# Reading the interface between a minibinder and a JmjC domain protein

Our starting design is an 85-residue minibinder that lays its first helix and first strand against a largely hydrophobic surface, made mostly of strands, on a JmjC domain-containing protein from flowering plants (Mesangiospermae).

Target sequence: MWSSDSANMTYLAQHPLFDQIKELHEDIAIPEYCCAGGGELQSLNAWFGPQGTVTPLHHDPHHNLFAQVLGRKYFRLYPSSVSGDLYPHTETMLSNTSQVDLDNIDEKEFPRTQDIEFMDGILEEGDLLYIPPKWWHYVRSLSISFSVSFWWRTHLASGSS

Starting binder: GVIEMRVRAPRDPENERLALKGLRKVAGFLARFLAAAYLDPGDPDYEVVVTYSAEEIPPEDGDPDAVVFRATYDVEIVPRKKKSQ

Structure prediction before any mutation:
Amino acid sequence: MWSSDSANMTYLAQHPLFDQIKELHEDIAIPEYCCAGGGELQSLNAWFGPQGTVTPLHHDPHHNLFAQVLGRKYFRLYPSSVSGDLYPHTETMLSNTSQVDLDNIDEKEFPRTQDIEFMDGILEEGDLLYIPPKWWHYVRSLSISFSVSFWWRTHLASGSS
Amino acid sequence: GVIEMRVRAPRDPENERLALKGLRKVAGFLARFLAAAYLDPGDPDYEVVVTYSAEEIPPEDGDPDAVVFRATYDVEIVPRKKKSQ
């Protein structure tokens, strides 16, 4: 609760970095867990591209705060617990990527994918999406978009102080 | 500290403007993210300040129809100024 002056927006959270979007769409603070772990930022990646750009269903080993800076994107998330139902590629170099094309699901080849629960939504300009490690995500640009991913690991795991 | 980010865009006035706009807005996101990551939320004595600049550089592949913008974010954690009386 560090925004006696400005509320839930800064805290998405409650953190000045994220305040402009949270006021419009969510009442979620920046996850305390990225602060509580004393996280170390590992990389900052930008994505700028046209409408229709698709990032296929995959997962990453990092905490990821995905900021939609310009434009709109559709996202879909699946928890890591359902990885087997998403038919990861069997090759080690591609095992973080699903064989399933969510834009054209082959129900004969990938029957279990249709029955698993997911979370989805539209990221509006300024929105933030937290993607935990190993969670599967799919992203489609609904307009020309600029997005930024903040990747970090927890301070407790790194042992640094 | 200094953080660098590069964005490739088509050489087109509107796409260039949008790419630069996005890079400029990142400074705000970065300041807030780093404050949440490294500052005590109950301690108003410090803030994160990010100084932004950007320049156009040629793409490494020499594509004449593309441009790359290199943004630099100079990040400092500084004492918050006290209110004036």
């Amino acid at each position: 609760m560090w925004s006696s002056d400005s509320a839930n927006m800064t805290y998405l959270a409650q953190h000045p970095l994220f305040d402009q979007i949270k006021e419009l769409h969510e009442d979620i603070a920046i996850p305390e867990y990225c602060c509580a772990g004393g996280g170390e930022l590992q990389s900052l990646n930008a994505w700028f591209g046209p409408q229709g750009t698709v990032t296929p269903l995959h997962h990453d080993p990092h905490h990821n705060l995905f900021a939609q800076v310009l434009g709109r994107k559709y996202f879909r998330l699946y928890p890591s617990s359902v990885s087997g139902d998403l038919y990861p590629h069997t090759e080690t170099m591609l095992s973080n990527t699903s064989q399933v094309d969510l834009d054209n699901i082959d129900e004969k080849e990938f029957p279990r994918t249709q029955d698993i629960e997911f979370m989805d939504g539209i990221l509006e300009e300024g929105d933030l999406l937290y993607i935990p490690p190993k969670w599967w995500h799919y992203v489609r640009s609904l307009s020309i978009s600029f997005s930024v991913s903040f990747w970090w690991r927890t301070h407790l795991a790194s042992g640094s102080s | 500290g200094v953080i660098e980010m590069r964005v490739r865009a088509p050489r087109d006035p509107e796409n260039e403007r949008l790419a630069l706009k996005g890079l400029r807005k990142v400074a705000g996101f970065l300041a807030r993210f780093l404050a949440a990551a490294y500052l005590d939320p109950g301690d108003p004595d410090y803030e994160v300040v990010v100084t932004y600049s950007a320049e156009e550089i040629p793409p490494e592949d020499g594509d004449p129809d593309a441009v790359v913008f290199r943004a630099t974010y100079d990040v400092e954690i500084v004492p918050r100024k006290k209110k004036s009386q």

From the binder's strand, M5 rests on target A46, while V7 and A9 meet target F48. Along the binder's helix, L18 through V26 cover a patch around target F48, V69, L70 and F146. Farther on, binder F29 and F33 reach a second patch that includes target L17, L65, L128 and F150.

Every structure and outcome here is a computed prediction, untested by experiment. Each variant is built on the best design so far, called the parent, and compared with it.

## The helix and its neighbouring strand

Binder G28, in the helix, and P44, in a loop, have no steady contact with the target. Which way does G28->L + P44->E move affinity? Neither way: predicted affinity is about the same, and the parent stays. The binder shifts its position, but neither new side chain finds a lasting partner.

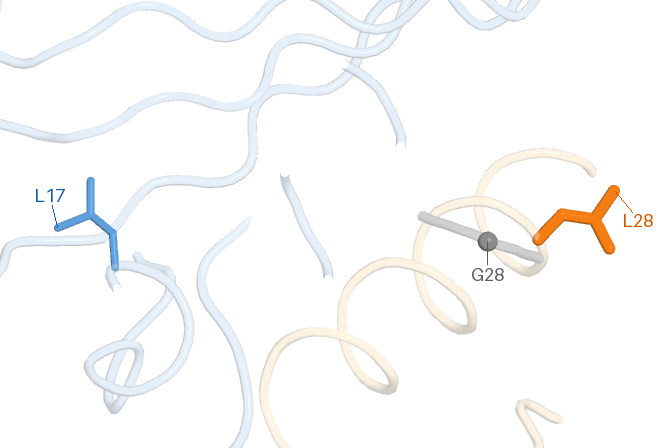
Binder edit G28->L beside target L17, with the old residue in gray, the new one in orange and the target in blue. In every panel, a dashed line is a polar contact in that particular model; some don't hold up in repeat predictions, and the text doesn't count them.

Binder V7, on the first strand, lies against target F48 and F146. Is V7->L + G28->E an upgrade? No, it is predicted to be a large downgrade, and the binder can no longer be placed reliably. Leucine may crowd the two rings, or glutamate may bring an unwelcome charge; the pair cannot tell us which.

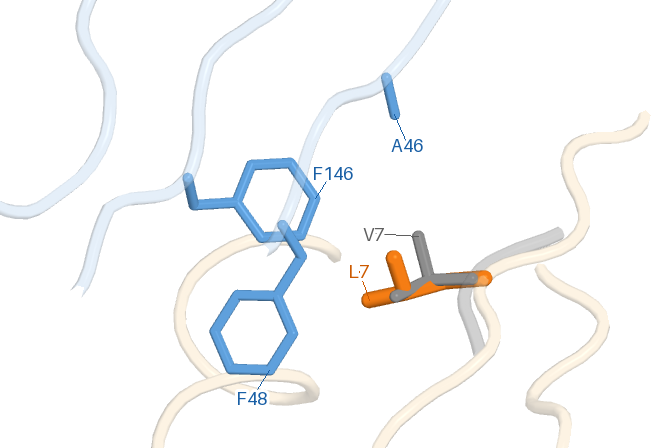
Binder edit V7->L, overlaid on the parent's pose, with target A46, F48 and F146.

Early in the helix, binder L18 sits among target F48, L70 and I144. Would you expect L18->W to destabilise the complex? Yes, the modelled complex is much less stable, with no convincing bound arrangement. Tryptophan is also hydrophobic, but its broad, rigid ring is probably too large for this space.

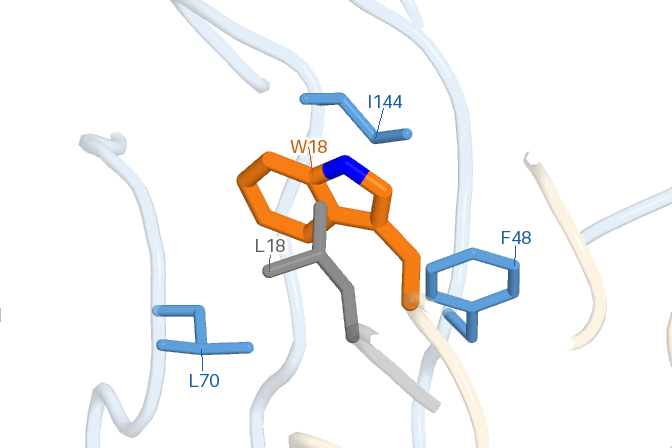
Binder edit L18->W with target F48, L70 and I144.

One turn along, binder G22 only grazes target V69, L70 and F146. Where does G22->Y send affinity? Steeply downward, in the prediction, and no dependable pose emerges. Having no side chain may be what lets the helix lie close to the target here.

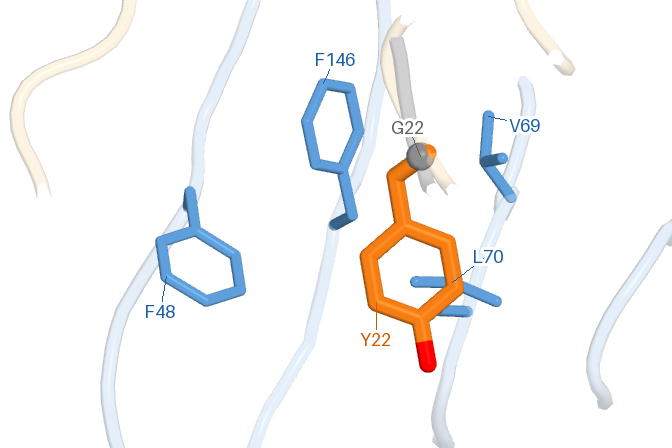
Binder edit G22->Y, overlaid on the parent's pose, with target F48, V69, L70 and F146.

Take that same glycine together with binder S84, in the tail and without a steady target partner. Is G22->A + S84->K an upgrade? No, it is a predicted downgrade. The alanine does meet target L70 and F146, but the binder moves, and its K21 and K25 lose target L70. Even a methyl group may prop the helix away, although the tail edit could contribute.

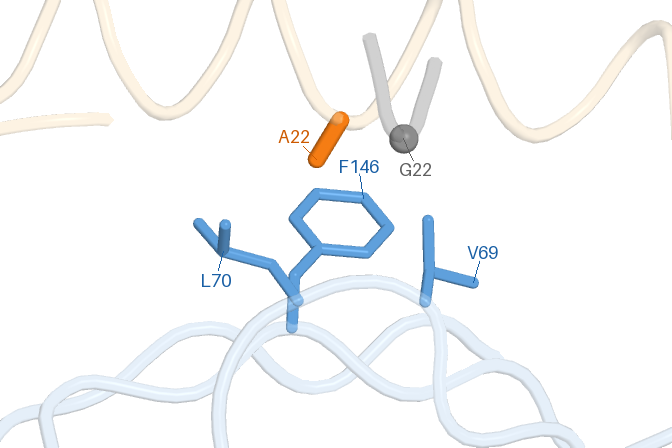
Binder edit G22->A with target V69, L70 and F146.

Binder L18 touches target F48, L70 and I144, while F33, later in the helix, touches target L17, L65 and F150. Should L18->S + F33->Y destabilise the complex? Yes, computed stability falls sharply, and the binder's placement becomes uncertain. Serine removes hydrophobic surface and tyrosine brings a hydroxyl into nonpolar surroundings, so either could be responsible.

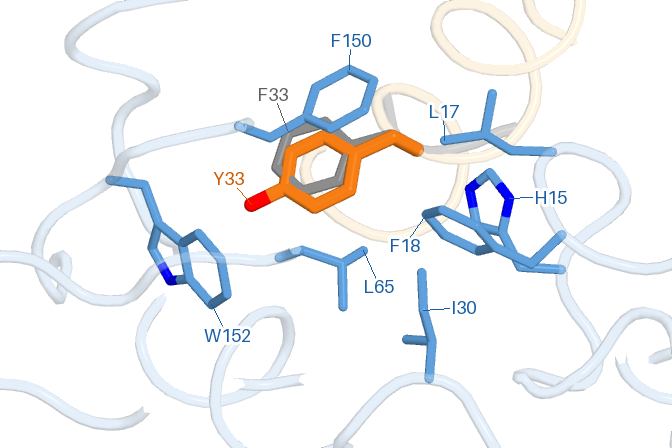
Binder edit F33->Y, overlaid on the parent's pose, with target residues including L17, L65, F150 and W152.

On the strand, binder R8 just brushes target F48, while the helix's G28 has no regular partner. In which direction does R8->Y + G28->E shift affinity? Far downward, by prediction, leaving no trustworthy pose to inspect. Glutamate at position 28 has now appeared in two poor variants, but each time with another edit, so we cannot assign it the blame.

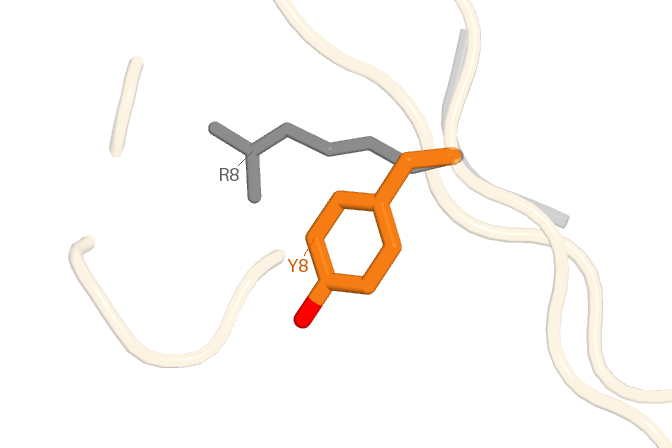
Binder edit R8->Y, overlaid on the parent's pose, with no target residue near enough to draw.

## Around the target's F48 and F146

In the middle of the helix, binder V26 leans on target F146. Is V26->T an upgrade? Yes, a large predicted upgrade, and this variant becomes the parent. The binder resettles with T26 against target V148, and binder M5 gains target F146. Threonine keeps valine's branched shape while replacing a methyl with a hydroxyl. No hydrogen bond to the target is evident for it, so the benefit may come from how the whole binder sits.

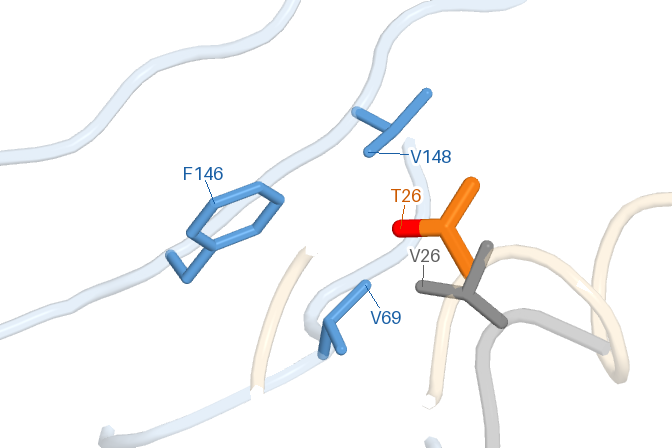
Binder edit V26->T with target V69, F146 and V148.

With T26 carried forward, consider binder A19, whose methyl group projects from the helix onto target F48. Would A19->G destabilise the complex? Yes, the predicted loss is large. Glycine only skims target F48 and F146, the pose changes, and binder F33 loses target W152. The methyl probably fills a small gap, and glycine may also loosen the helix.

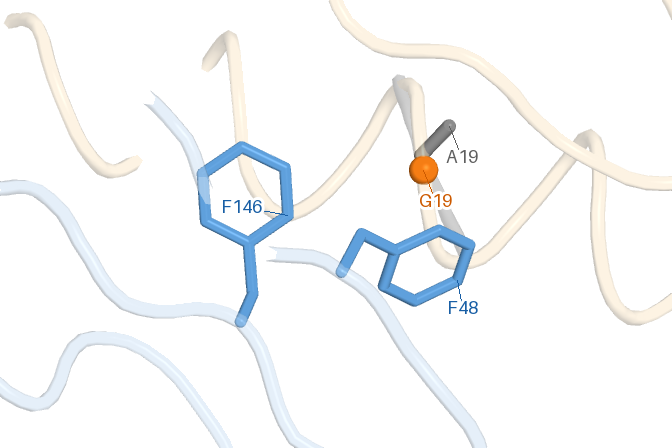
Binder edit A19->G with target F48 and F146.

In this parent, binder R8 still makes only glancing contact with target F48. Which way does R8->Y alone take affinity? Sharply down, as modelled. Tyrosine engages F48 no better, while the binder shifts and its M5 loses target F146. This edit is therefore harmful without G28->E, though its own contacts do not explain why.

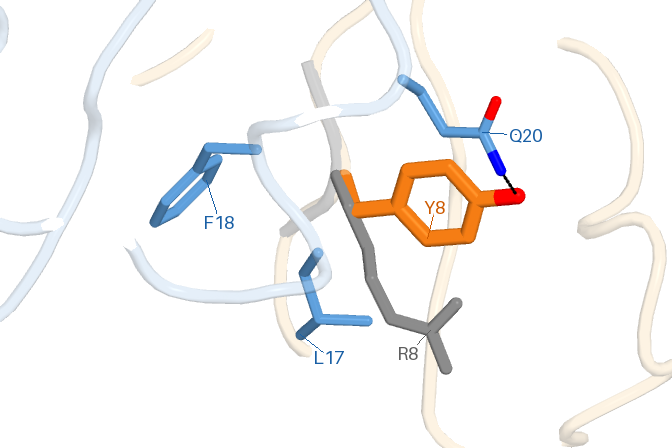
Binder edit R8->Y, with the parent overlaid on the new pose, near target L17, F18 and Q20.

## The later helix and the loop beyond

Binder F33 now rests on target L65, F150 and W152. Is F33->I an upgrade? No, the prediction is more of a sidegrade, and the parent keeps phenylalanine. In an adjusted pose, isoleucine retains those partners and adds target I30 and L128, while binder A36 also reaches target I30. This patch seems to accept either hydrophobic shape, and extra contacts need not bring an advantage.

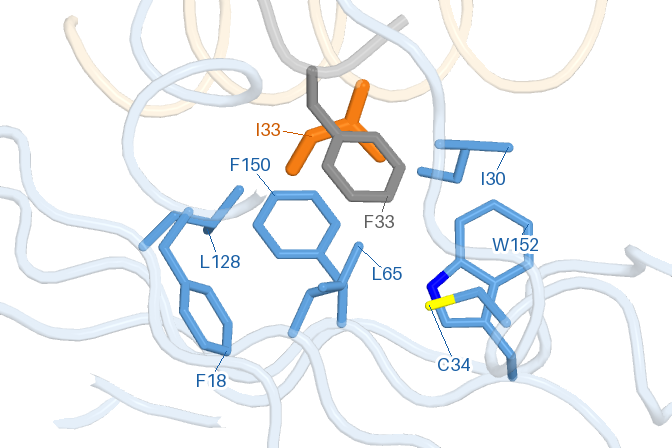
Binder edit F33->I with target residues including I30, L65, L128, F150 and W152.

Binder P41 lies in the loop after the helix, with no consistent target contact. Do you expect P41->F to destabilise the complex? Yes, it is predicted to be less stable. The new ring finds target H25 and the binder repositions. That contact may be too little to repay the loss of a proline that stiffens the loop.

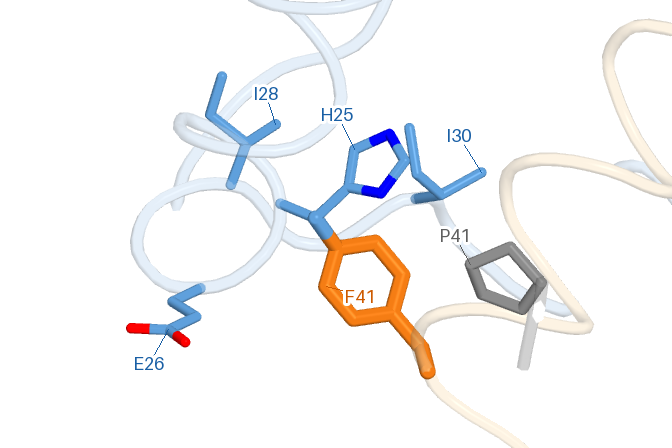
Binder edit P41->F, with the parent overlaid on the new pose, near target H25, E26, I28 and I30.

Back on the helix, binder F29 spreads across target A67, V69, G126, L128 and F150. What does F29->G do to affinity? Predicted affinity drops a long way. The binder moves, and glycine manages only a faint touch on target H15. The ring appears to be a central anchor, burying surface that a bare backbone cannot cover.

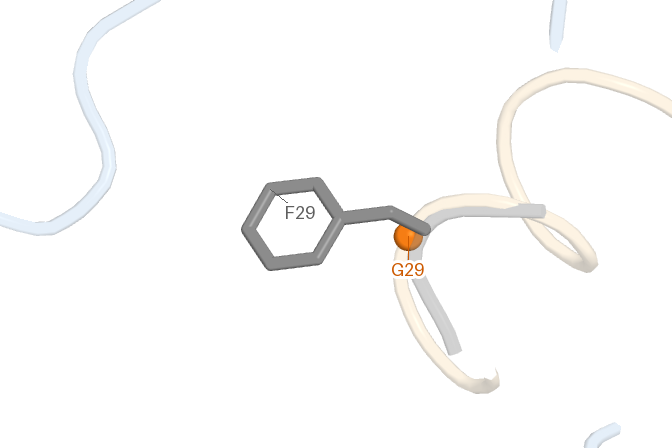
Binder edit F29->G, with the parent overlaid on the new pose and no target residue near enough to draw.

Binder K25 stretches from the helix over target V69 and L70, while the loop's P41 has no steady partner. Is K25->F + P41->L an upgrade? No, it is a large computed downgrade. Phenylalanine keeps the same partners, leucine finds none, and the altered pose brings binder I3 onto target L44, so the contacts leave the loss unexplained. Both variants lacking P41 fare poorly, but replacing the flexible, charged lysine may matter too.

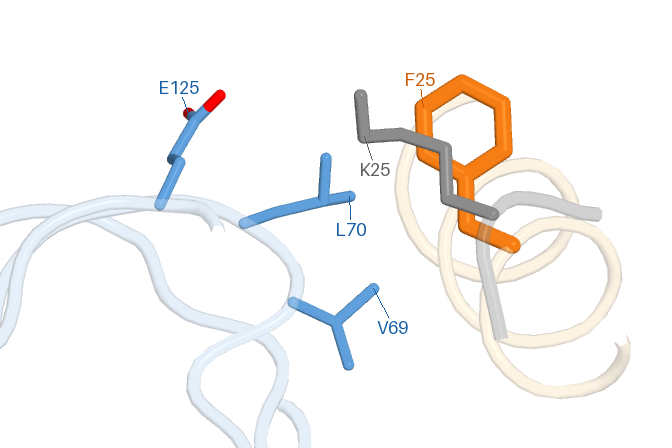
Binder edit K25->F with target V69, L70 and E125.

## The start of the strand and the helix alongside

On the first strand, binder M5 spans target L44, A46, F146 and V148. Would you expect M5->L to destabilise the complex? No, predicted stability stays about level, and the parent is retained. As the binder shifts, leucine keeps target L44 and A46 and trades F146 and V148 for N45. Either medium-sized hydrophobic side chain seems adequate, so the reach to target F146 looks dispensable here.

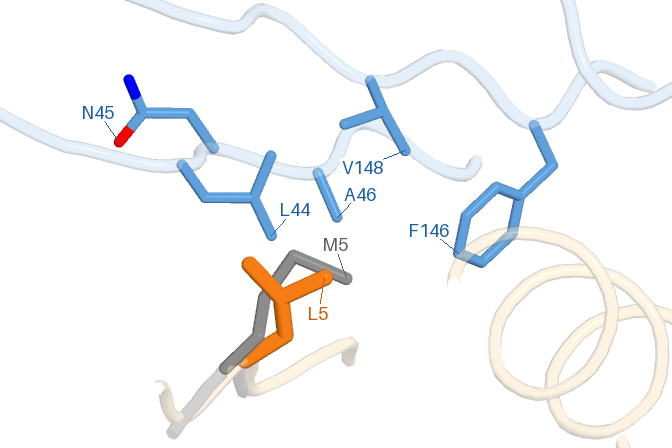
Binder edit M5->L with target L44, N45, A46, F146 and V148.

In the helix, binder G22 lightly touches target V69, L70 and F146, and binder A35 has no persistent contact. Which way does G22->L + A35->Q push affinity? Far down, the prediction says, with no credible bound pose. We cannot exclude the glutamine, but crowding at position 22 would fit the alanine, tyrosine and leucine variants alike.

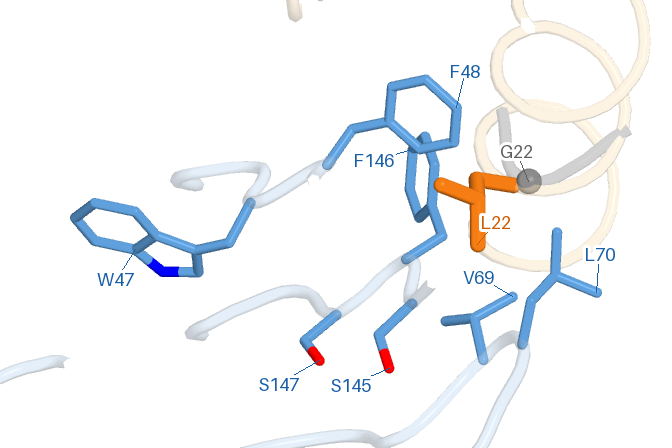
Binder edit G22->L, overlaid on the parent's pose, with target residues including F48, V69, L70 and F146.

Binder I3, early in the strand, touches target A36, and binder L23, in the helix, touches target F146. Is I3->E + L23->I an upgrade? Yes, it is a predicted upgrade, and both edits are kept. E3 lies against target L41 and L44, presumably through the nonpolar stem of its side chain, while I23 stays on target F146. In the new pose, binder A37 gains target W152 and binder Y73 gains target L44. A broader fit may explain the gain, but neither edit can claim it alone.

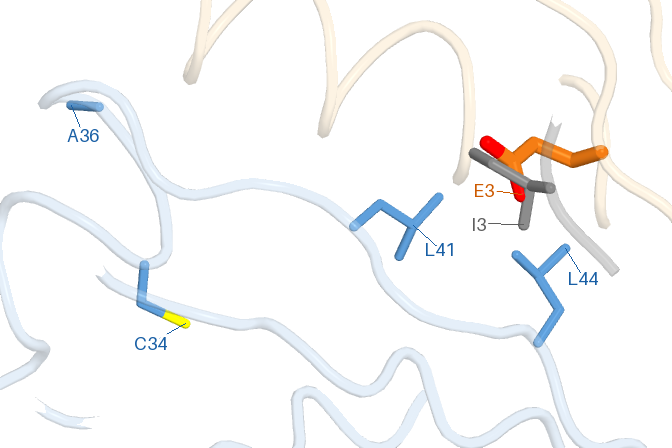
Binder edit I3->E with target C34, A36, L41 and L44.

## The whole interface

The best design overall carries I3->E + L23->I + V26->T. It is predicted to bind far better than the start, and its interface is modelled with confidence.

Final binder: GVEEMRVRAPRDPENERLALKGIRKTAGFLARFLAAAYLDPGDPDYEVVVTYSAEEIPPEDGDPDAVVFRATYDVEIVPRKKKSQ

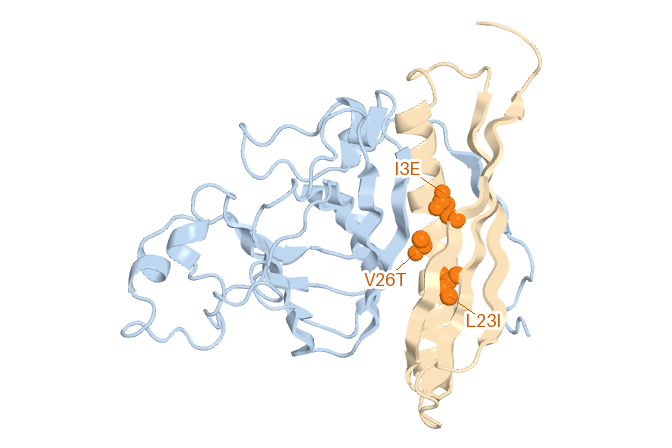
The final complex, with the target in pale blue, the binder in pale orange and the side chains changed from the start as orange spheres.

What, then, does this target want? The predictions favor a binder that covers its hydrophobic strands with closely fitted side chains. Around target F48 and F146, that means binder V7, a medium-sized L18, a small A19 and glycine at position 22. On the neighbouring patch they favor the ring of binder F29, with phenylalanine or isoleucine at 33. Methionine or leucine serves at binder position 5. Threonine at 26, against target V148, gives the clearest gain, and glutamate at 3 with isoleucine at 23 helps as a pair.

The predictions argue against adding bulk at binder positions 18 and 22, cutting A19 or F29 down to glycine, and placing tyrosine at 8 or phenylalanine at 41. Additional hydrophobic contacts do not reliably raise predicted affinity, so judge each edit by how the helix and strand sit together on the target.